User: What surface of the target does this nanobody cover? The target is the flagellar biosynthesis protein FlgN from Xanthomonadales.

Target: MAAVEQTELTQAQAAVMADLQAATIELRAVLGAEREALDRLDSIALDAATSSKARLLQRLEALDAERRQLEELMPARTASALWPHLCRQLDDCRRINETNGSIVAQQLASVRRALGVLGGAGEGPPVLYGPQGHAQARSVSRPLSQA

Starting nanobody: EVQLQASGGGLVQAGGSLRLSCAASGRISPFNARAWFRQAPGKEREFVTAISRKDGSTSYTDSVKGRFTISRDNAKNTVYLEMNSLKPEDTAVYYCATRLKVNDEESFSEGKFAYWGQGTQVTVSS

Folding the sequences together gives this model.
């Protein structure tokens, strides 16, 4: 591998790490917006945050794939010195996302209780259970019922 | 990171021809290889052809050799797929994808490709 090509690989590694860092910072901001939308019961803001989160996760997967290919191409398979820091930032995002997921589960349980009281004789949405090991309905159409 | 836009699909009769384009934007490495994959209804996505950005070397799956030609225009960051003598079994959604490739590695499994474009439909009627 020529010296020019090695320089290009090193520059590409630095660029992909910068992109990963930026996407991770953006993901943390989106998770914060998601938390605020949950706290305010703002369904429009929640939908927007959820869509942005999905796009960022797809972007992070692609950037990670590029990072891994660059490491395979480099003679020493040298990982970036920034990698441990990025991993800590992503772990923070994971923890925030898990907390947001718990808040969603709690809000759904509260809505189900309210609808059960109000609709004592009426029909309501399918019951969704939290992480307590209760049965989980399919995400589509409620008569998705496993029938 | 790279964004890919595939275009040029359509409906054509058997024996006909189509030309697909895959324009790329963003950070394009000289080690980039651009590939076409296709997915027929009810089947897994399969490799069709690839071209290396740096030296223009090409690879083709056996079923398209002699009928399909891949080419590149590095100034426009665009790759073309000229499809001739089309058969009904060529009917599929065609996807453009890219990976980094330095060695003479011939692995074109889809898991090696980091960036993917939207598909373009090619339909060949009998």
């Amino acid at each position: 591998m020529a010296a020019v090509e090695q320089t290009e690989l090193t520059q590409a590694q630095a660029a992909v790490m910068a992109d990963l860092q930026a996407a991770t910072i953006e993901l943390r901001a989106v998770l914060g917006a998601e938390r605020e939308a949950l706290d305010r019961l703002d369904s429009i803001a929640l939908d927007a945050a959820t869509s942005s989160k999905a796009r960022l996760l797809q972007r992070l997967e692609a950037l990670d794939a590029e990072r891994r290919q660059l490491e395979e191409l480099m003679p020493a398979r040298t990982a970036s010195a920034l990698w441990p820091h990025l991993c800590r930032q992503l772990d923070d995002c994971r923890r925030i996302n898990e907390t947001n997921g718990s808040i969603v589960a709690q809000q759904l349980a509260s809505v189900r209780r309210a609808l059960g009281v109000l609709g004592g004789a009426g029909e309501g949405p399918p019951v969704l259970y939290g992480p307590q090991g209760h049965a989980q309905a399919r995400s589509v159409s409620r008569p998705l019922s496993q029938a | 990171e790279v964004q890919l836009q595939a275009s040029g699909g359509g409906l054509v009769q058997a024996g006909g021809s189509l030309r697909l384009s895959c324009a790329a934007s963003g950070r394009i490495s000289p080690f980039n290889a651009r590939a076409w994959f296709r997915q027929a209804p009810g089947k897994e996505r399969e490799f069709v052809t690839a071209i290396s950005r740096k030296d223009g070397s090409t690879s083709y799956t056996d079923s398209v050799k002699g009928r399909f030609t891949i080419s590149r225009d590095n100034a426009k960051n665009t790759v073309y797929l000229e499809m001739n003598s089309l058969k009904p079994e060529d009917t599929a959604v065609y996807y453009c994808a890219t990976r980094l490739k330095v060695n003479d590695e011939e692995s074109f499994s889809e898991g090696k490709f980091a960036y993917w474009g939207q598909g373009t439909q090619v339909t060949v009627s009998s």

Expert: It covers a helical surface where acidic side chains lie among alanines and leucines. The binder's CDR1 and CDR2 loops meet the stretch from target E5 to D19, while CDR3 lies along target A62 to L73. All structures and outcomes here come from computation, not from experiment. Each variant is compared with the baseline, the best design so far.

User: Binder Y115, in CDR3, rests against target A62 and E66 and hydrogen-bonds to E66. Which way does predicted affinity move with Y115F?

Expert: Sharply downward, and no reliable pose emerges. Phenylalanine keeps the ring but lacks the hydroxyl, which suggests that the hydrogen bond matters.

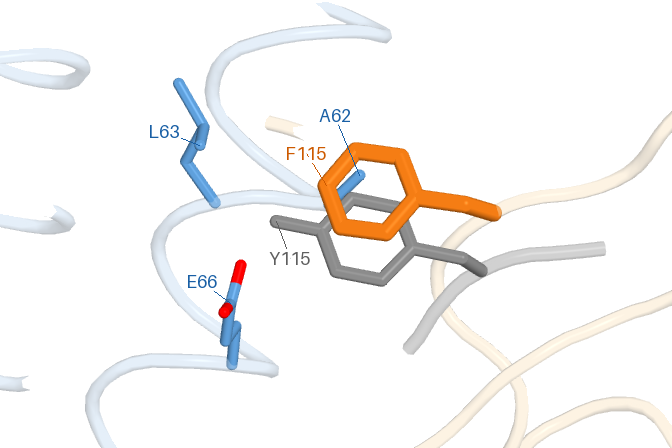
Y115F beside target A62, L63 and E66, with the old side chain gray, the new one orange and target residues blue. Each close-up shows one of several predicted models, with close polar atoms joined by dashes; the text counts only contacts that most of the models share.

User: Binder F31, in CDR1, lies against target E5 and L9. Predict the consequence of F31I for target engagement.

Expert: Much weaker engagement is expected, with no dependable placement of the binder. Branched isoleucine is still hydrophobic, but probably cannot replace the ring's broad, flat face.

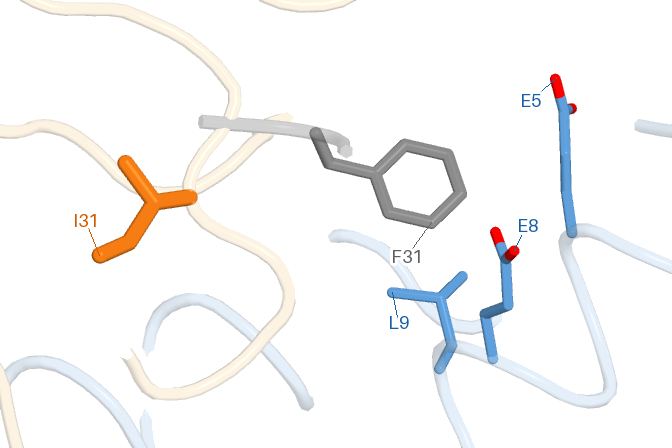
F31I laid onto the baseline pose, near target E5, E8 and L9.

User: Binder P30, in CDR1, only grazes target E8. Does P30R enhance predicted affinity?

Expert: No, it is greatly diminished in the model, and the pose is uncertain. So slight a contact hardly explains this; proline may instead help shape the loop.

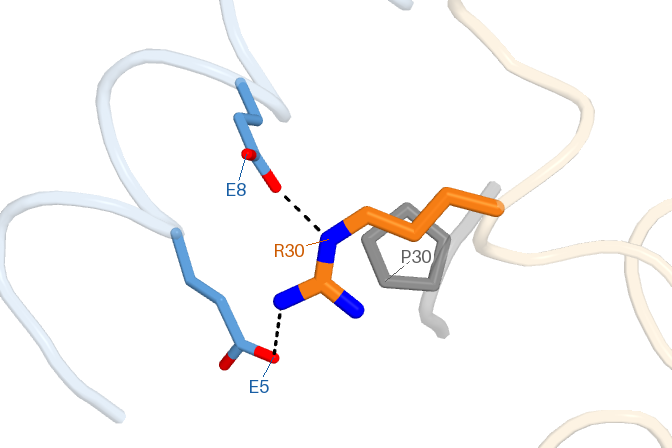
P30R near target E5 and E8.

User: F31K/A114P replaces the ring on target E5 and L9, along with a CDR3 alanine that brushes target A62, A65 and E66. Is binding expected to be weaker or stronger?

Expert: Far weaker, by prediction, with no trustworthy pose. This variant alone cannot tell us which mutation is responsible.

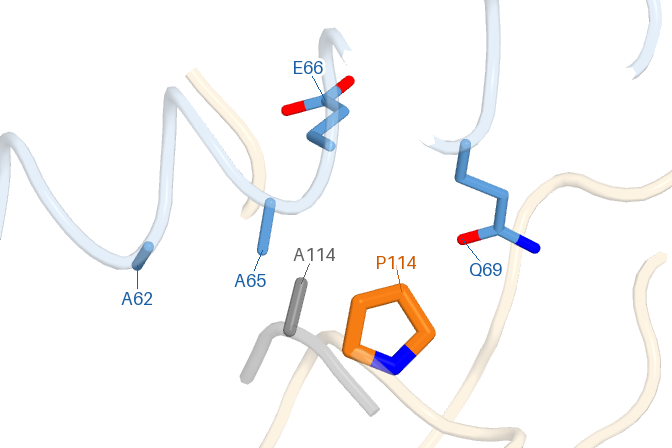
The A114P mutation of the pair, near target A62, A65, E66 and Q69.

User: Does F31H, again replacing the ring on target E5 and L9, reduce the binder's modelled hold?

Expert: Yes, the predicted hold is reduced. Histidine hydrogen-bonds to target E5 and touches L73 in a shifted pose. Binder L100 and V102 gain backbone hydrogen bonds to target E66 and Q69, respectively, but the losses include binder K54's salt bridge to target E5 and binder K112's backbone bond to target Q69. A smaller, more polar ring seems only a partial substitute.

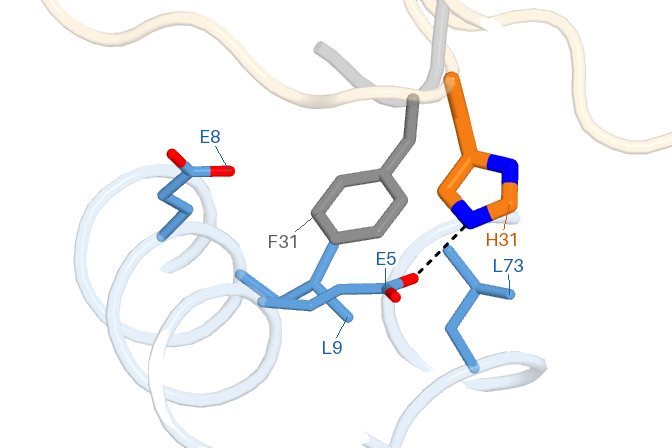
F31H with target E5, E8, L9 and L73.

User: Does F31K alone, at that same contact with target E5 and L9, improve predicted binding?

Expert: No, predicted binding is much worse, and the pose is unresolved. Despite the nearby target glutamates, a positive charge apparently cannot replace aromatic packing. This mutation could account for the result with F31K/A114P.

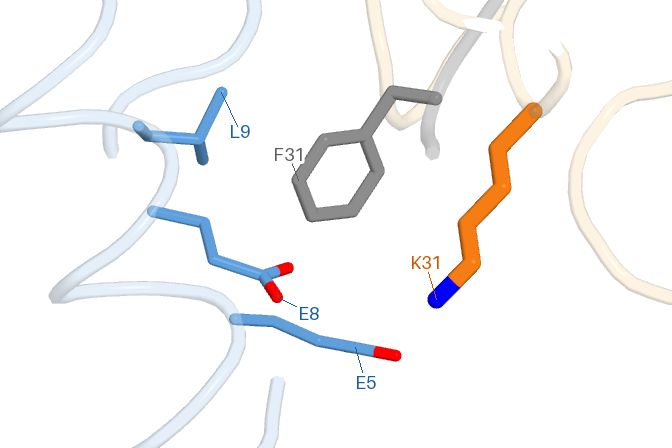
F31K laid onto the baseline pose, near target E5, E8 and L9.

User: P30S/E106F changes the proline grazing target E8 and a CDR3 glutamate with no lasting target contact. Which way does computed affinity move?

Expert: Steeply downward, with no convincing modelled pose. Lost loop rigidity would fit both P30 replacements, but E106F may also contribute.

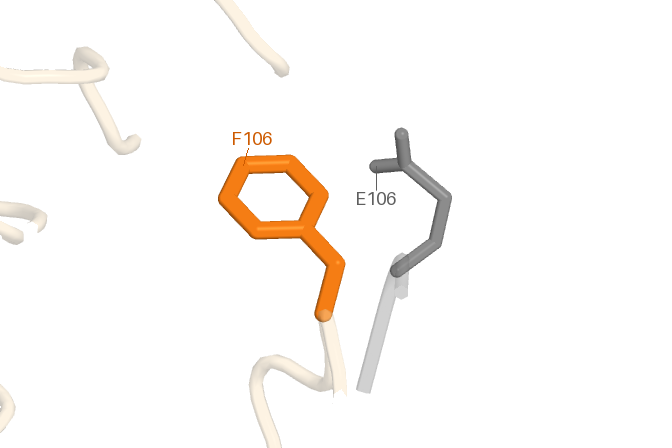
E106F laid onto the baseline pose, with no target residue close enough to draw.

User: Predict the consequence of A114P alone, where the binder's alanine lightly touches target A62, A65 and E66.

Expert: Stronger engagement is predicted, so A114P joins the baseline. Proline settles against target A62 and A65, and binder R99 gains contact with target Q69. The small alanines probably leave room for proline's ring, which may also steady CDR3.

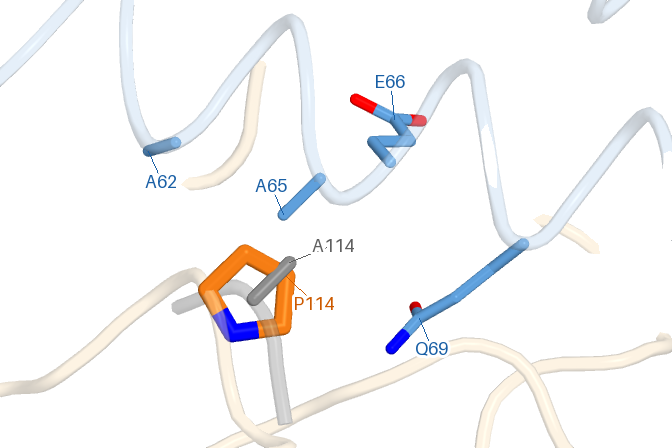
A114P beside target A62, A65, E66 and Q69.

User: Binder L100, in CDR3, now nestles against target E66, Q69 and L70, with a backbone hydrogen bond to Q69. Does L100Q enhance predicted affinity over this baseline?

Expert: No, computed affinity is greatly diminished, and no clear pose emerges. Polar glutamine is probably a poor partner for target L70 and the neighboring side-chain carbons.

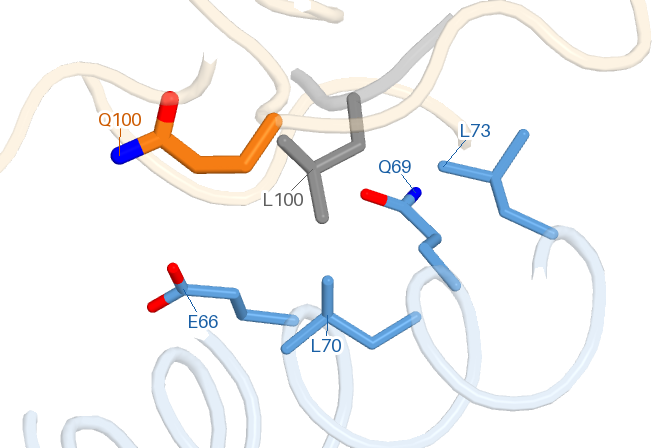
L100Q laid onto the baseline pose, near target E66, Q69, L70 and L73.

User: Binder Y115 still touches target A62 and hydrogen-bonds to E66. Would Y115L be expected to bind more weakly or more strongly?

Expert: Much more weakly, the model suggests, without a settled pose. Leucine, like phenylalanine, cannot supply the side-chain hydrogen bond, so hydrophobic bulk alone appears insufficient.

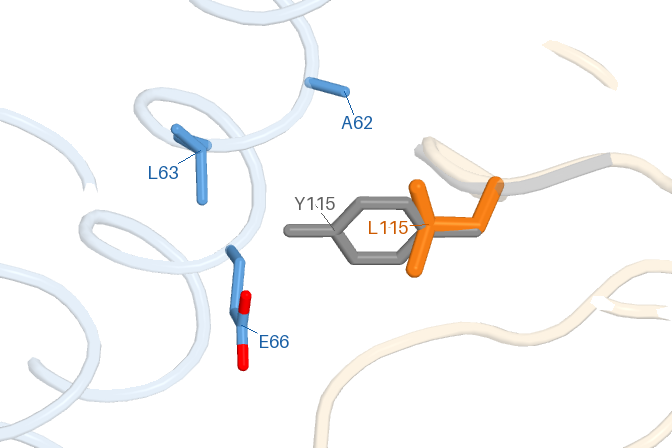
Y115L laid onto the baseline pose, near target A62, L63 and E66.

User: L100H/K112S changes the leucine against target E66, Q69 and L70, and a CDR3 lysine with a backbone hydrogen bond to Q69. Does it reduce the predicted hold?

Expert: Yes, severely, and the modelled placement is unreliable. A polar replacement for leucine may again be the problem, though K112S cannot be excluded.

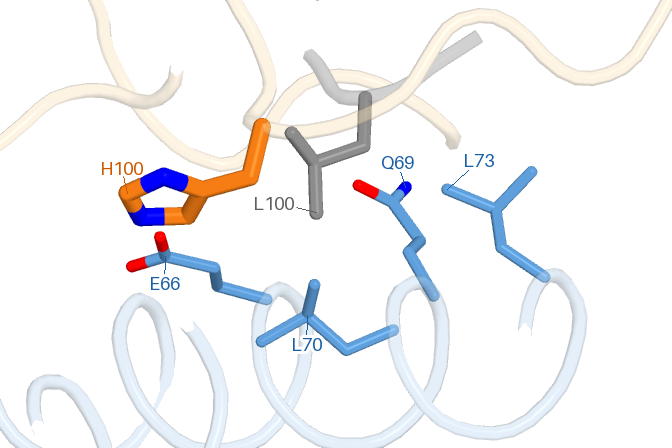
L100H laid onto the baseline pose, near target E66, Q69, L70 and L73.

User: Binder R27, in CDR1, touches target A15 and V16 and forms salt bridges with D19 and E66, while binder Y115 meets target A62 and E66. Does R27Q/Y115P improve predicted binding?

Expert: No, the prediction is far worse, with no credible pose. Glutamine lacks the charge for salt bridges, and proline lacks tyrosine's aromatic ring and hydroxyl. Either loss, or both, could be responsible.

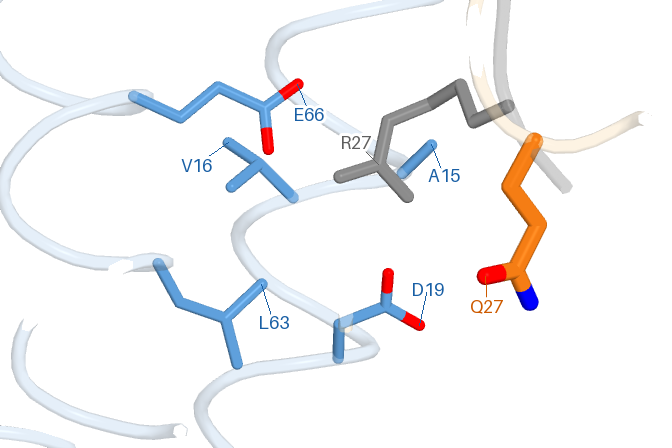
R27Q laid onto the baseline pose, near target A15, V16, D19, L63 and E66.

User: S107A/K112R changes a CDR3 serine without persistent target contact and the lysine with a backbone bond to target Q69. Which way does predicted affinity move?

Expert: Upward in the model, so both mutations join A114P in the baseline. The pose shifts: binder R112 leans on target A65, while binder A107 still has no steady partner. Binder K54 gains a salt bridge to target E8, and binder L100 and V102 gain backbone hydrogen bonds to target E66 and Q69, respectively.

Binder E1 no longer holds its negative charge near target D19, though it loses packing against target R59, as binder R27 does against target V16. The rearrangement may explain the gain, but neither mutation can be credited alone.

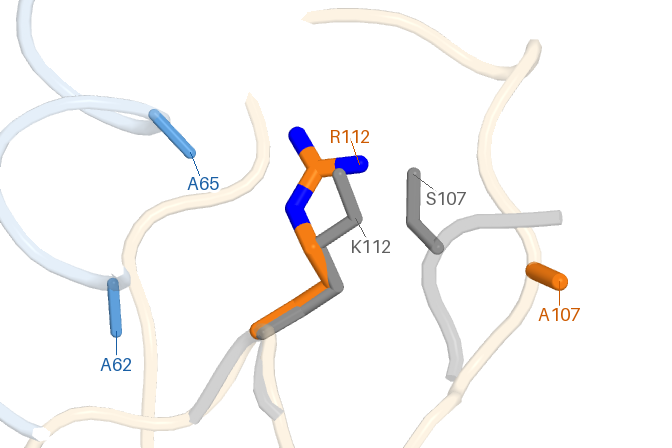
S107A/K112R with the old binder laid onto the new pose, near target A62 and A65.

User: Binder P114 now sits against target A62, L63 and E66, with a backbone hydrogen bond to R59. Predict the consequence of P114S.

Expert: Much weaker engagement is expected, and the pose becomes uncertain. Serine, like the original alanine, offers less nonpolar surface and less backbone restraint, which may be why proline is favored.

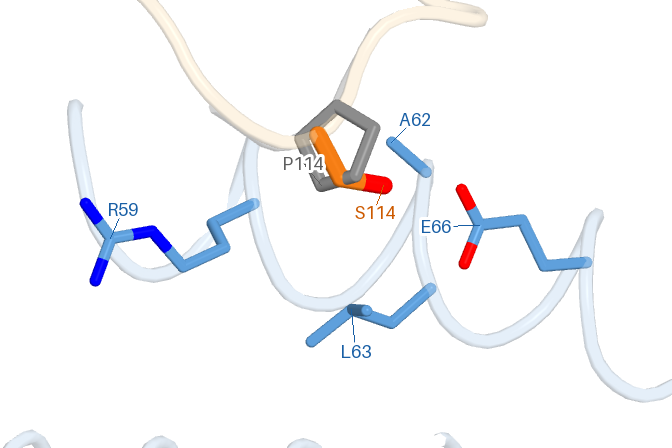
P114S laid onto the baseline pose, near target R59, A62, L63 and E66.

User: Binder L100 now meets target E66 through packing and a backbone hydrogen bond. Does L100P enhance computed affinity?

Expert: No, it is predicted to fall greatly, with no dependable pose. Proline lacks both leucine's nonpolar reach and a backbone NH, so it may disturb packing and hydrogen bonding together.

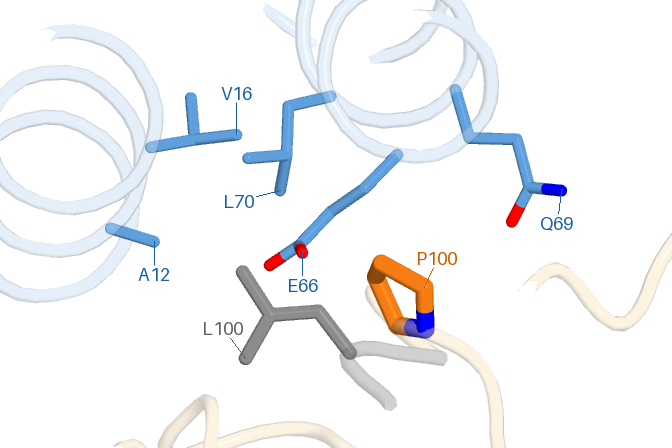
L100P with target A12, V16, E66, Q69 and L70.

User: Binder Y115 now hydrogen-bonds to target D19 and rests on R59. Would Y115K be expected to bind more weakly or more strongly?

Expert: Far more weakly, by prediction, with no reliable placement. Lysine could pair with aspartate, but it lacks tyrosine's combination of ring and hydroxyl and might be repelled by target R59.

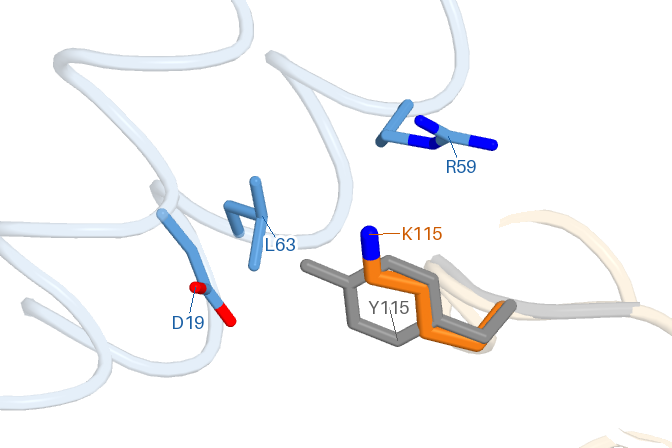
Y115K laid onto the baseline pose, near target D19, R59 and L63.

User: Binder G111, in CDR3, skims target Q58 and A62. Does G111R reduce the modelled hold?

Expert: Yes, the predicted hold is greatly reduced. The binder adopts a different pose, with a hydrogen bond between the backbones of its R111 and target A12. The previous arrangement may need glycine's small size or flexibility.

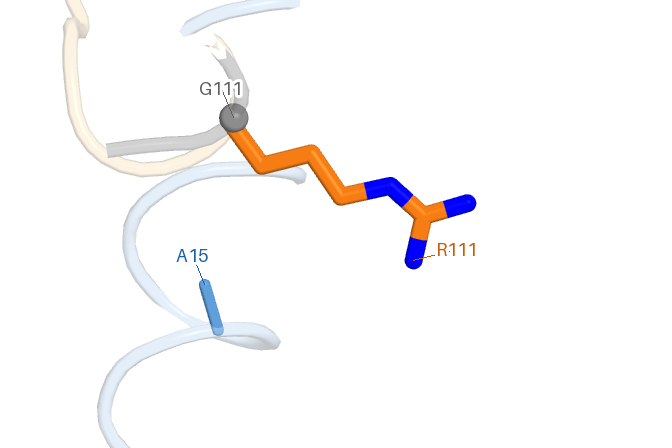
G111R with the old binder laid onto the new pose, near target A15.

User: Which design comes out best overall, and what does this target want from a binder?

Expert: The best carries S107A/K112R/A114P. It is predicted to bind far better than the starting nanobody, and its interface is modelled with confidence.

Final nanobody: EVQLQASGGGLVQAGGSLRLSCAASGRISPFNARAWFRQAPGKEREFVTAISRKDGSTSYTDSVKGRFTISRDNAKNTVYLEMNSLKPEDTAVYYCATRLKVNDEEAFSEGRFPYWGQGTQVTVSS

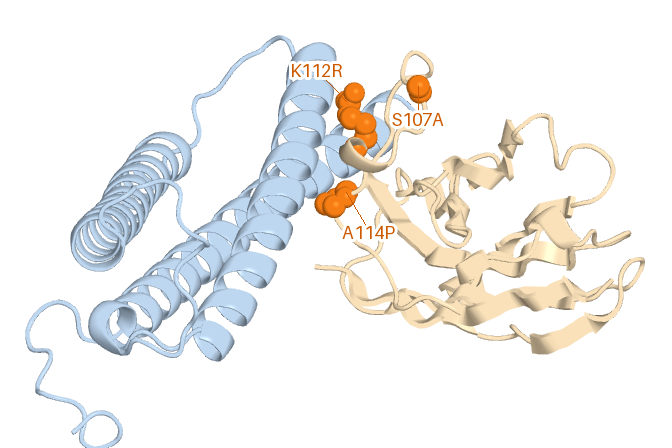
The whole final complex, with the target pale blue, the binder pale orange and the S107A/K112R/A114P side chains as orange spheres.

In CDR3, the predictions favor proline at binder position 114 against target A62, L63 and E66, tyrosine at 115 with its hydroxyl available to target D19, and leucine at 100 against target E66. Binder V102 covers target L9, L70 and L73 and, like binder N103, hydrogen-bonds to target Q69, although neither position is varied here. Binder A107 and R112 are supported only as a pair.

In CDR1, they favor a nonpolar aromatic ring at 31 over target E8, L9 and A12, with proline beside it at 30. Binder R27 and, in CDR2, K54 offer positive charges to target D19 and E8, respectively, though no variant isolates either role.

The predictions argue against removing the hydroxyl at binder position 115, putting polar residues or proline at 100, replacing F31 or the prolines at 30 and 114, and placing bulky arginine at 111. Although this surface is acidic, they favor close packing and well-placed hydrogen bonds over simply adding positive charge.